Editing a minibinder against a RidA family protein

The target is a RidA family protein from Chloroflexota, and the sequence used here may be just one domain of it. The site lies on helices and neighbouring loops, with a mix of charged, polar and nonpolar side chains.

Target sequence: MKYEKYSTNTTWEELAGFSRAVKVNNTVYTSGTTVTEIDLKNGITSVKAQSLRCLEIIESALKSFNATKEDIIYTRIYIDDDNDWEQAAMSHKSFFGNLCPANTLVKAGIIGDGLKVEIEAIAVIGD

Starting binder, 77 residues: NLTDEEFDALIEALARGRDSMARAKAAGEPLGSPEDIEAVFDLAFVIRRELGTNPNLSEAARDRAEDVYDEIQQLLN

Predicted structure:
Amino acid sequence: MKYEKYSTNTTWEELAGFSRAVKVNNTVYTSGTTVTEIDLKNGITSVKAQSLRCLEIIESALKSFNATKEDIIYTRIYIDDDNDWEQAAMSHKSFFGNLCPANTLVKAGIIGDGLKVEIEAIAVIGD
Amino acid sequence: NLTDEEFDALIEALARGRDSMARAKAAGEPLGSPEDIEAVFDLAFVIRRELGTNPNLSEAARDRAEDVYDEIQQLLN
Repeated sequence: MKYEKYSTNTTWEELAGFSRAVKVNNTVYTSGTTVTEIDLKNGITSVKAQSLRCLEIIESALKSFNATKEDIIYTRIYIDDDNDWEQAAMSHKSFFGNLCPANTLVKAGIIGDGLKVEIEAIAVIGD
Repeated sequence: NLTDEEFDALIEALARGRDSMARAKAAGEPLGSPEDIEAVFDLAFVIRRELGTNPNLSEAARDRAEDVYDEIQQLLN
């Protein structure tokens, strides 16, 4: 199977053997995405801020394949604290507006200090 | 639904946040206090919701909002 890869060249990508995103035919899959250490240092610490920033990082990765947020058909949101579900959901609605991709919102431990939200996405590029 | 005037007021507030972040970045300093960054993201939250759900905004207002929002994201990179 032939596919294109997008990398942000982090040591984590090399150590764990993954790409930031991959494209097969017209479908793009992103890896699970958190805010960066620099983002945390810059004060992106709330669920709202992290959710929006994760989605922006995902959108940036999609641009490398000429895809946009309108091409996103599915998102999965992992939150560390299930009391944060409403803020995560409302941030997702804020980002997508009426686009309404399919979504899973689930509680799961997130690897890394200060990380409250992790998001992955699937996009399908139309003709 | 916000009017163009009400929406422009939010864009102007977001742009002030962007300008403060840009000055801090140029000085090699943190982009803002946690409270200031949270306020920027609170504004961004409302603005993006309006962009996605408010059919009455003019294209000019939408373009201004997207430009400011994109500039903020570039500063975070």

All structures and outcomes here are model predictions, not experimental results. Each design edits the current lead and is compared with it. The first lead is the starting binder, which the model cannot place on the target with confidence.

The first design combines R48Y, in the binder's second helix, with A61V, in its third. Predicted affinity is higher, and both edits are carried forward. The binder now has a defined pose, in which its Tyr48 hydrogen-bonds to the target's Glu56 and rests against Ser94 and Phe95. Tyrosine suits this mixed surface, offering a ring for packing and a hydroxyl for the carboxylate. Val61 makes no lasting target contact, so Tyr48 is the likelier cause, though the edits are not separated.

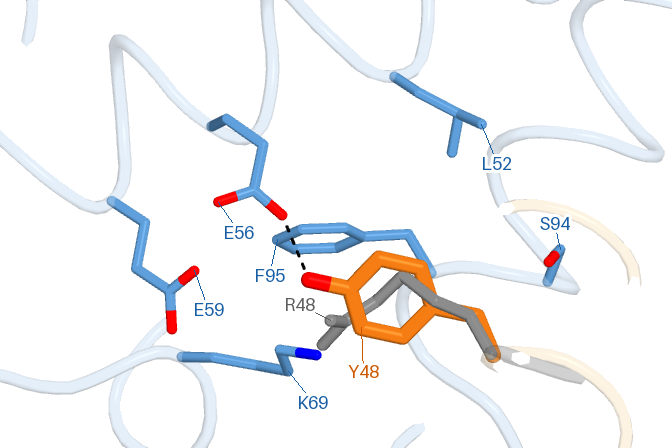
R48Y near the target's Glu56, Ser94 and Phe95, with the old side chain in gray, the new one in orange and target residues in blue. Only one of the repeated predictions is pictured each time, with dashes for its possible hydrogen bonds; the discussion ignores those that don't recur across predictions.

G32L, in a binder loop, scores far below the current lead. Gly32 only grazes the target's Asn42, yet with leucine there the model no longer settles on a pose. Glycine allows backbone angles that other residues disfavor, so the loop may depend on it for its shape.

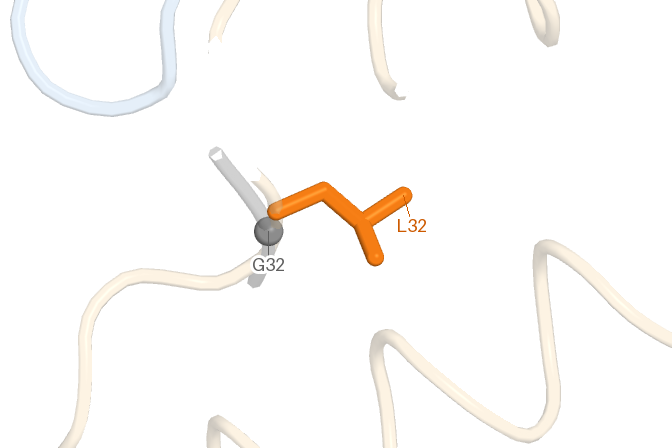
G32L, with no target residue near enough to be drawn.

With A44K, in the second helix, the modelled interaction gets much stronger, and this design becomes the current lead. The binder's Ala44 merely brushes the target's Leu52 and Ser94. Lysine is long enough to reach the target's Glu56 and forms a salt bridge with it, while the binder's Tyr48 gains packing against the same glutamate. Supplying a positive partner for that acidic side chain probably explains the gain.

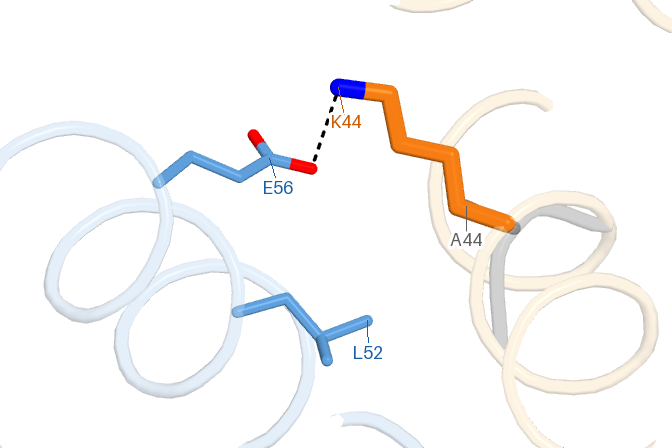
A44K with the target's Leu52 and Glu56.

I37V and F45L, both in the second helix, are together predicted to destabilize the complex greatly. The binder's Phe45 lies against the target's Lys48, Met90, Ser91 and Ser94, and its backbone hydrogen-bonds to Ser94. Leucine picks up Leu52 but loses Met90 and that bond, while Val37 shifts from the target's Asn42 toward Ile44. The binder's Arg49 and Gly52 also lose backbone bonds to the target's Ser94 and Asn98. Despite new polar contacts from the binder's Leu31 and Glu38, the smaller side chains seem to seat the helix less well.

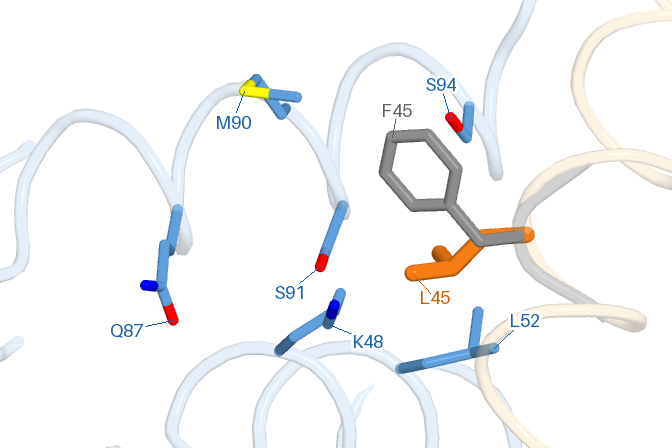
F45L among the target's Lys48, Leu52, Met90, Ser91 and Ser94.

The next design pairs F41D, in the second helix, with N77Q at the binder's C-terminus. Predicted affinity is far lower, and no reliable pose remains. In the current lead, Phe41 covers the target's Ile44, Ala49, Leu52 and Arg53, whereas Asn77 hardly reaches Arg53. Putting a short, charged aspartate on a largely nonpolar patch is the more plausible cause, since burying a charge means stripping away its water.

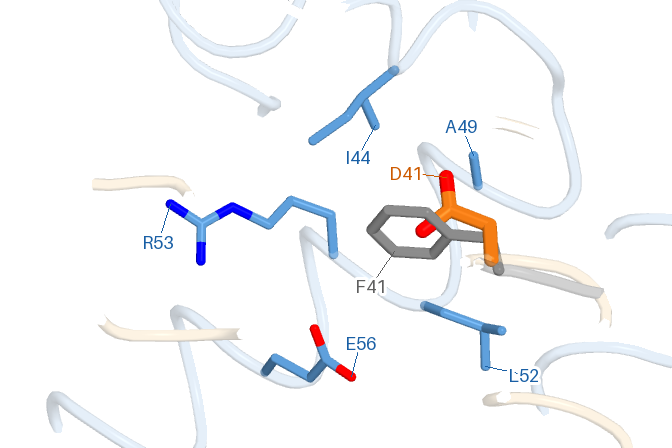
F41D, laid onto the earlier design's pose, near the target's Ile44, Ala49, Leu52 and Arg53.

P30S with F41I scores below the current lead. The binder's loop position 30 stays clear of the target with either residue. Ile41 is still nonpolar, but it packs only against the target's Lys48 and Ala49, giving up Ile44, Leu52 and Arg53. The binder's Glu38 and Arg49 each lose a hydrogen bond, and its Leu76 leaves the target's Ile44. This patch appears to need the breadth of a ring, although removing the proline could also matter.

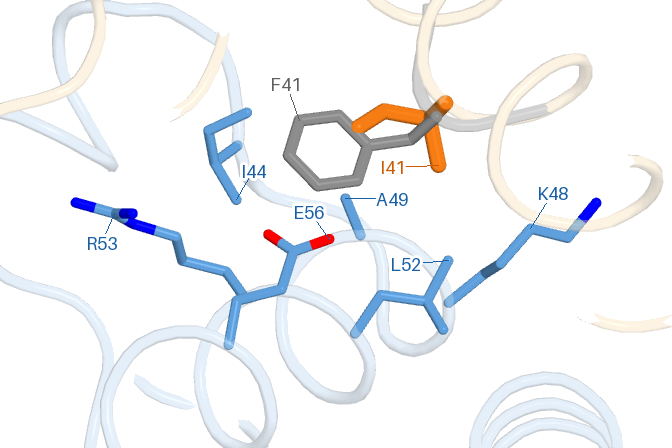
F41I with the target's Ile44, Lys48, Ala49, Leu52 and Arg53.

When Y48V and R49A are made together in the second helix, the modelled interaction gets much weaker. The binder's Val48 still touches the target's Ser94 and Phe95, but loses Leu52 and Glu56, including the hydrogen bond. Ala49 rests on the target's Ser94 without the backbone bonds that Arg49 makes, and the bond from the binder's Gly52 to the target's Asn98 disappears. The binder's Tyr69 takes up a hydrogen bond to Glu56, apparently too little to compensate. Either edit could be responsible.

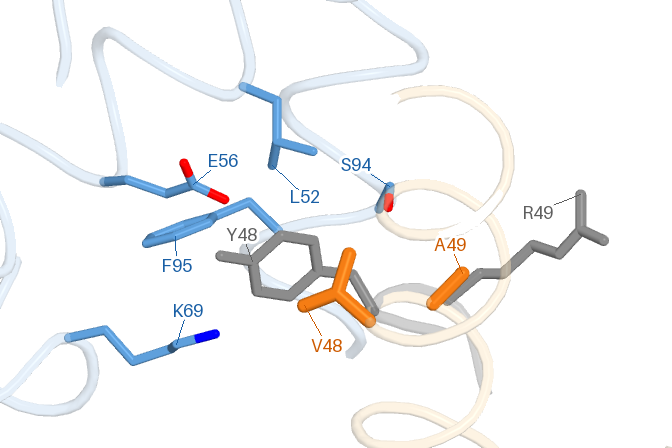
Y48V and R49A near the target's Leu52, Glu56, Ser94 and Phe95.

E59Q, in the third helix, leaves predicted affinity essentially unchanged, and the current lead stays. Neither residue at this binder position keeps a contact with the target, so removing the charge seems to matter little.

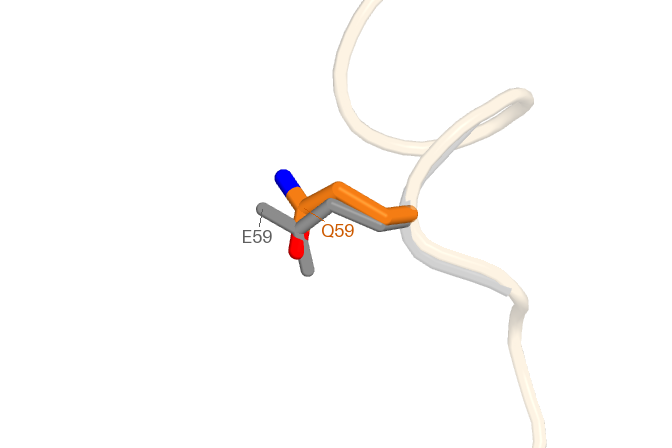
E59Q, with no target residue within drawing range.

I37H and T53N, toward opposite ends of the second helix, score far below the current lead. Both add hydrogen bonds: the binder's His37 to the backbone of the target's Asn42, and its Asn53 to the target's Asn98, replacing threonine's packing on Gly97. Meanwhile the binder's Phe41 moves off the target's Ile44, Ala49 and Arg53 and onto Lys48 and Met90. New hydrogen bonds may be a poor trade when they come with a displaced aromatic ring.

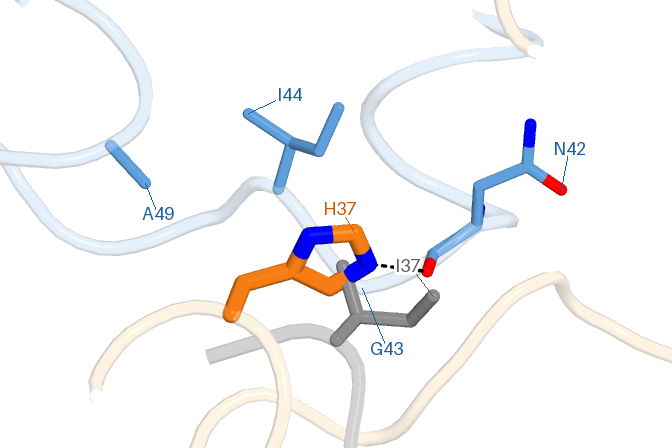
I37H beside the target's Asn42, Gly43, Ile44 and Ala49.

With V46D the modelled interaction is about as strong as before, and the edit is not kept. Binder position 46 belongs to the second helix but makes no sustained target contact as valine or aspartate, which probably explains why so large a chemical change is tolerated.

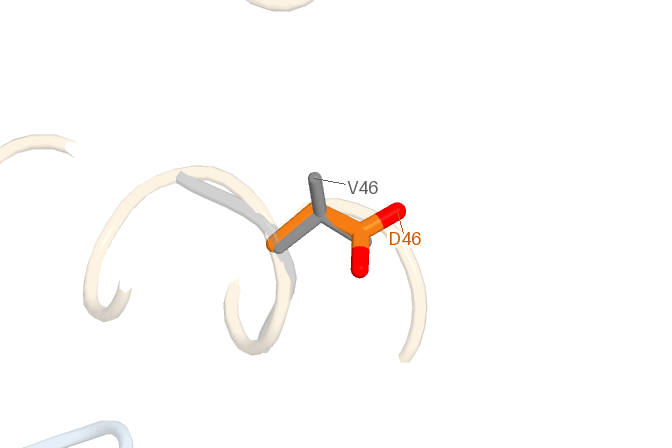
V46D, with no target residue close enough to appear.

R49G in the second helix and Y69M in the third are together predicted to stabilize the complex, and both enter the current lead. The binder's Gly49 gives up arginine's packing on the target's Ser94 but keeps the backbone hydrogen bonds to it, so the long side chain appears dispensable. Position 69 has no persistent target contact before or after, and the binder's Gln73 loses a hydrogen bond to the target's Arg53. These contacts do not explain the gain, and neither edit can be credited alone.

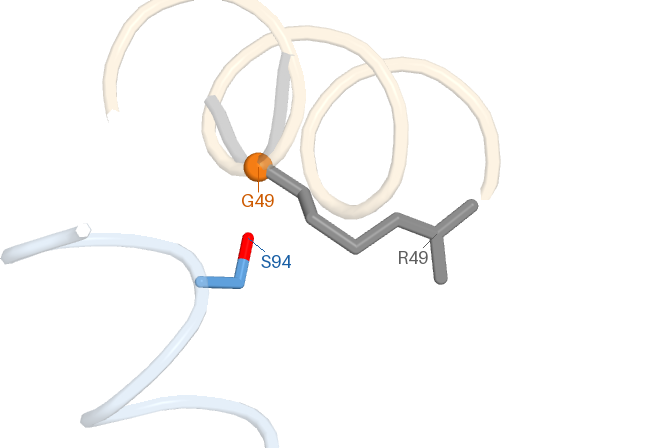
R49G next to the target's Ser94.

Predicted affinity is much lower with L31V, in a loop, and F41H. The binder's Val31 touches the target's Asn42 just as leucine does, though its Ile37 loses that contact. His41 holds on to the target's Ile44 and Ala49 but lets go of Leu52 and Arg53. Histidine is aromatic, yet smaller and more polar than phenylalanine, and reduced coverage of this patch is the likelier source of the loss.

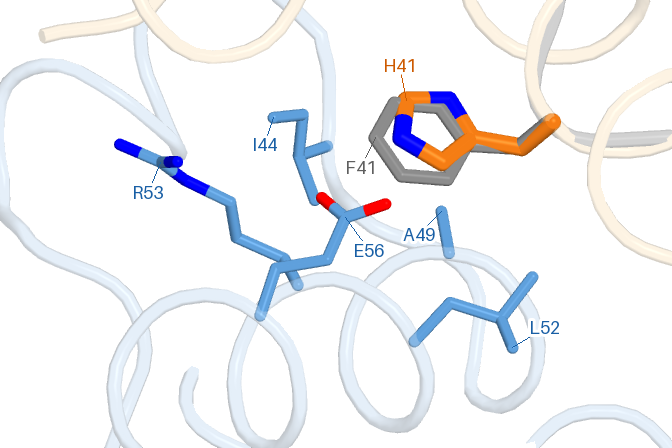
F41H with the target's Ile44, Ala49, Leu52 and Arg53.

E38R, in the second helix, and Q73L, in the third, make the modelled interaction weaker. The binder's Glu38 hydrogen-bonds to the target's Ser46, whereas arginine finds no steady partner and may be repelled by the target's nearby Lys48. The binder's Gln73 packs against the target's Glu56, while leucine only skims Arg53, Glu56 and Ser60, a polar surface with little to offer it. Both edits give something up, and their shares are unknown.

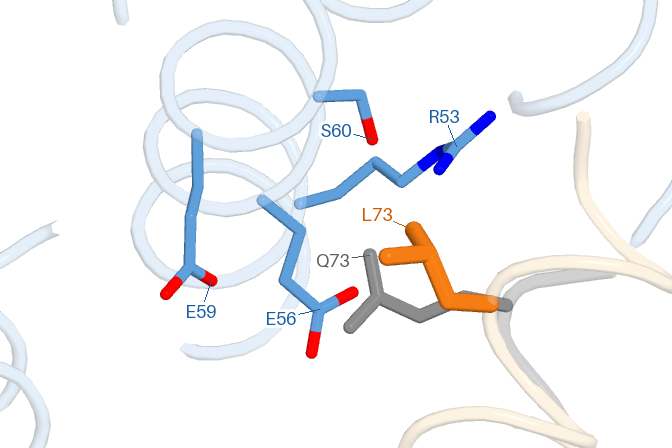
Q73L near the target's Arg53, Glu56, Glu59 and Ser60.

K44L with F45I is predicted to destabilize the complex severely. The binder's Leu44 packs on the target's Leu52 but cannot replace the salt bridge to Glu56. Ile45 retains the target's Lys48 and Met90 and the backbone bond to Ser94, while losing packing on Ser91 and Ser94. The earlier gain from A44K alone suggests that removing the lysine is costly, and losing the ring may add to that cost.

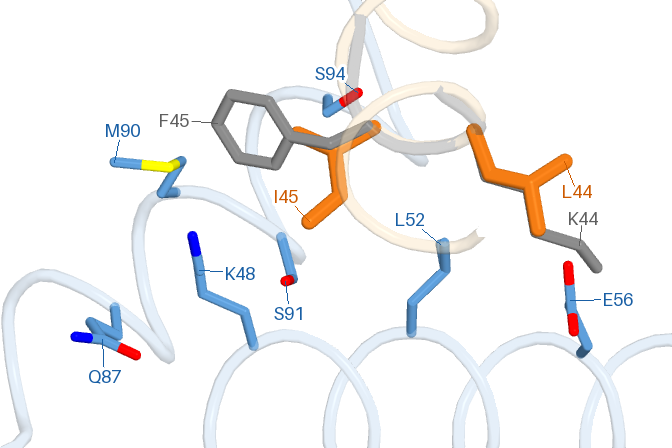
F45I and K44L among the target's Lys48, Leu52, Glu56, Met90, Ser91 and Ser94.

Y48S, made alone, scores below the current lead. The binder's Tyr48 packs against the target's Leu52, Glu56 and Phe95 and hydrogen-bonds to Glu56, whereas serine makes only glancing contact with Ser94 and Phe95. Both have a hydroxyl, but tyrosine's ring seems necessary to fill the space and carry that hydroxyl to its partner.

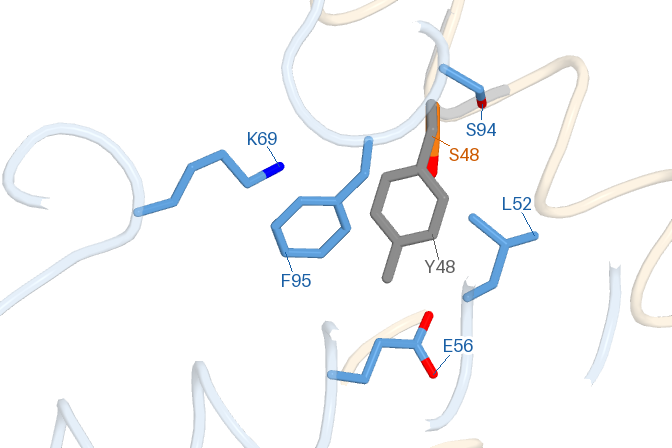
Y48S with the target's Leu52, Glu56, Ser94 and Phe95.

I37V returns, this time with G52A, and predicted affinity falls sharply. The binder's Val37 preserves isoleucine's packing on the target's Asn42 and Gly43. Ala52, however, loses glycine's backbone-to-backbone hydrogen bond with the target's Asn98, and the binder's Thr53 comes away from the target's Gly97. Even a methyl group may hold the helix too far from this loop. Valine is not cleared, though, since both designs containing I37V fare poorly.

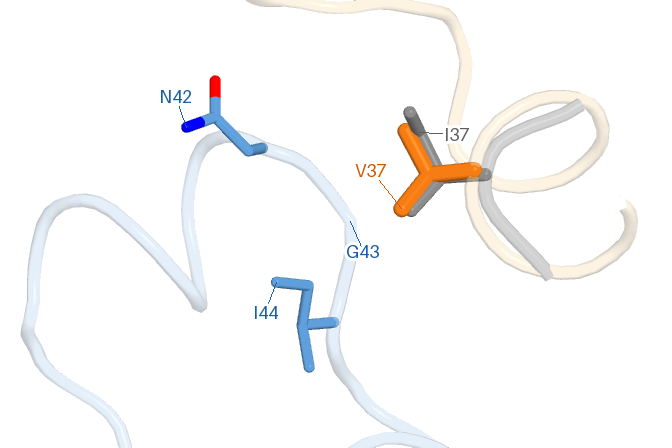
I37V beside the target's Asn42, Gly43 and Ile44.

Q73H scores about level with the current lead and is not adopted. The binder's His73 keeps the packing on the target's Glu56, adds packing on Ser60 and hydrogen-bonds to Arg53 and Ser60. The binder's Lys44 also gains packing on Glu56. These additions bring no clear benefit, perhaps because polar groups at the rim of an interface are already well satisfied by water.

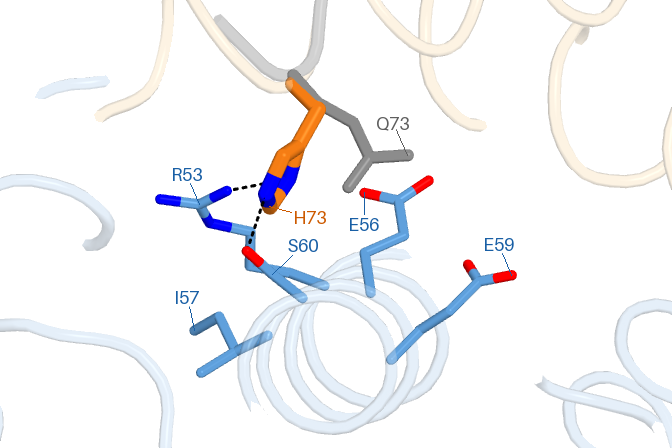
Q73H near the target's Arg53, Glu56 and Ser60.

I37E and E38Q together score far below the current lead, and the model cannot place this binder reliably. In the lead, Ile37 rests on the target's Asn42 and Gly43, and Glu38 hydrogen-bonds to the target's Ser46. The pair of edits moves a negative charge onto a packing position and removes it from a polar one. Either change might unsettle this end of the helix.

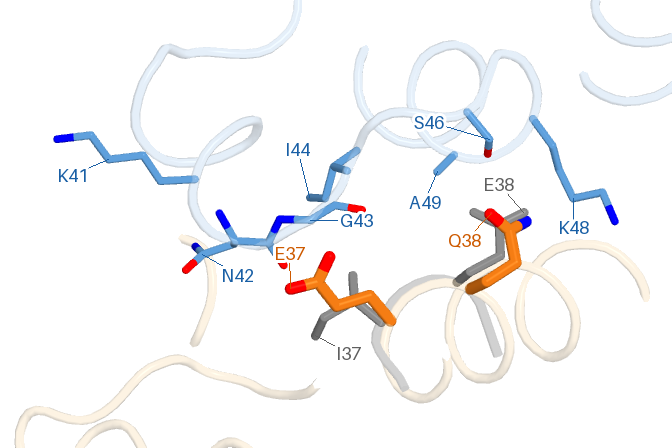
I37E and E38Q, laid onto the earlier design's pose, near the target's Asn42, Gly43, Ser46 and Lys48.

With F45N and the third-helix edit D70N, the modelled interaction gets weaker. The binder's Asn45 hydrogen-bonds to the target's Ser91 and keeps the backbone bond to Ser94, but leaves Lys48 and Met90 uncovered. The binder's Gly49 also loses one of its bonds to Ser94. Its Asp70 only grazes the target's Lys63 and Asn70 has no steady contact, so the missing ring is the more probable cause.

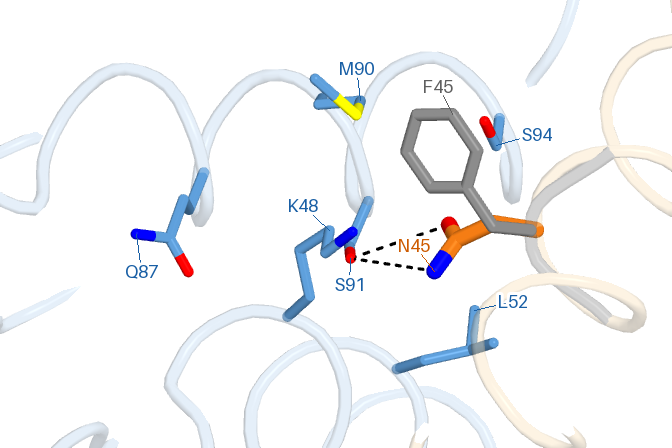
F45N among the target's Lys48, Met90, Ser91 and Ser94.

The best design overall carries A44K, R48Y, R49G, A61V and Y69M. It scores far above the starting binder and has a confidently predicted interface.

Final sequence: NLTDEEFDALIEALARGRDSMARAKAAGEPLGSPEDIEAVFDLKFVIYGELGTNPNLSEAVRDRAEDVMDEIQQLLN

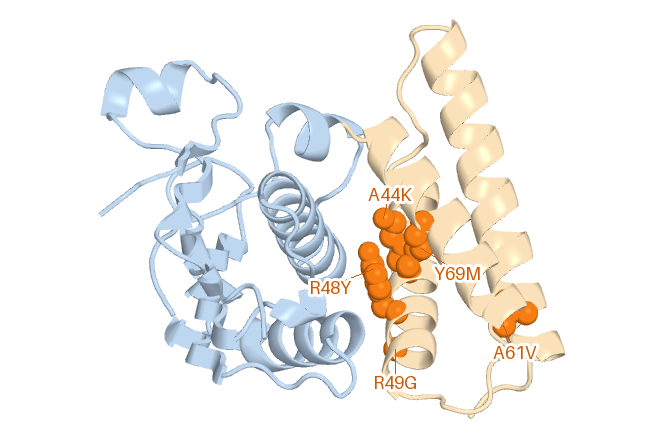
The whole final complex, with the target in pale blue, the binder in pale orange and side chains that differ from the start as orange spheres.

The predictions favor a binder whose second helix presents three aromatic side chains. Phe41 covers the target's Ile44, Ala49, Leu52 and Arg53. Phe45 lies on the target's Lys48, Met90, Ser91 and Ser94, and Tyr48 on its Leu52, Glu56 and Phe95. Every design that replaces one of these rings with something smaller has lower predicted affinity, although only at position 48 is such an edit tested alone.

Around the rings, the predictions favor matched polar partners. The target's Glu56 takes a salt bridge from the binder's Lys44 and a hydrogen bond from Tyr48, while the target's Ser46 and Lys48 meet the binder's acidic Glu38 and Asp42, respectively. Glycine suits binder positions 49 and 52, whose backbones bond to the target's Ser94 and Asn98, and also loop position 32. Isoleucine remains the preferred residue at 37, and position 73 accepts glutamine or histidine.

The changes to avoid, by these predictions, are putting charge on the packing positions 37 and 41, adding bulk at the glycines, and trading aromatic packing or the Lys44 salt bridge for other contacts. Binder positions 46 and 59, which stay clear of the target, tolerate the edits tried but gain nothing from them.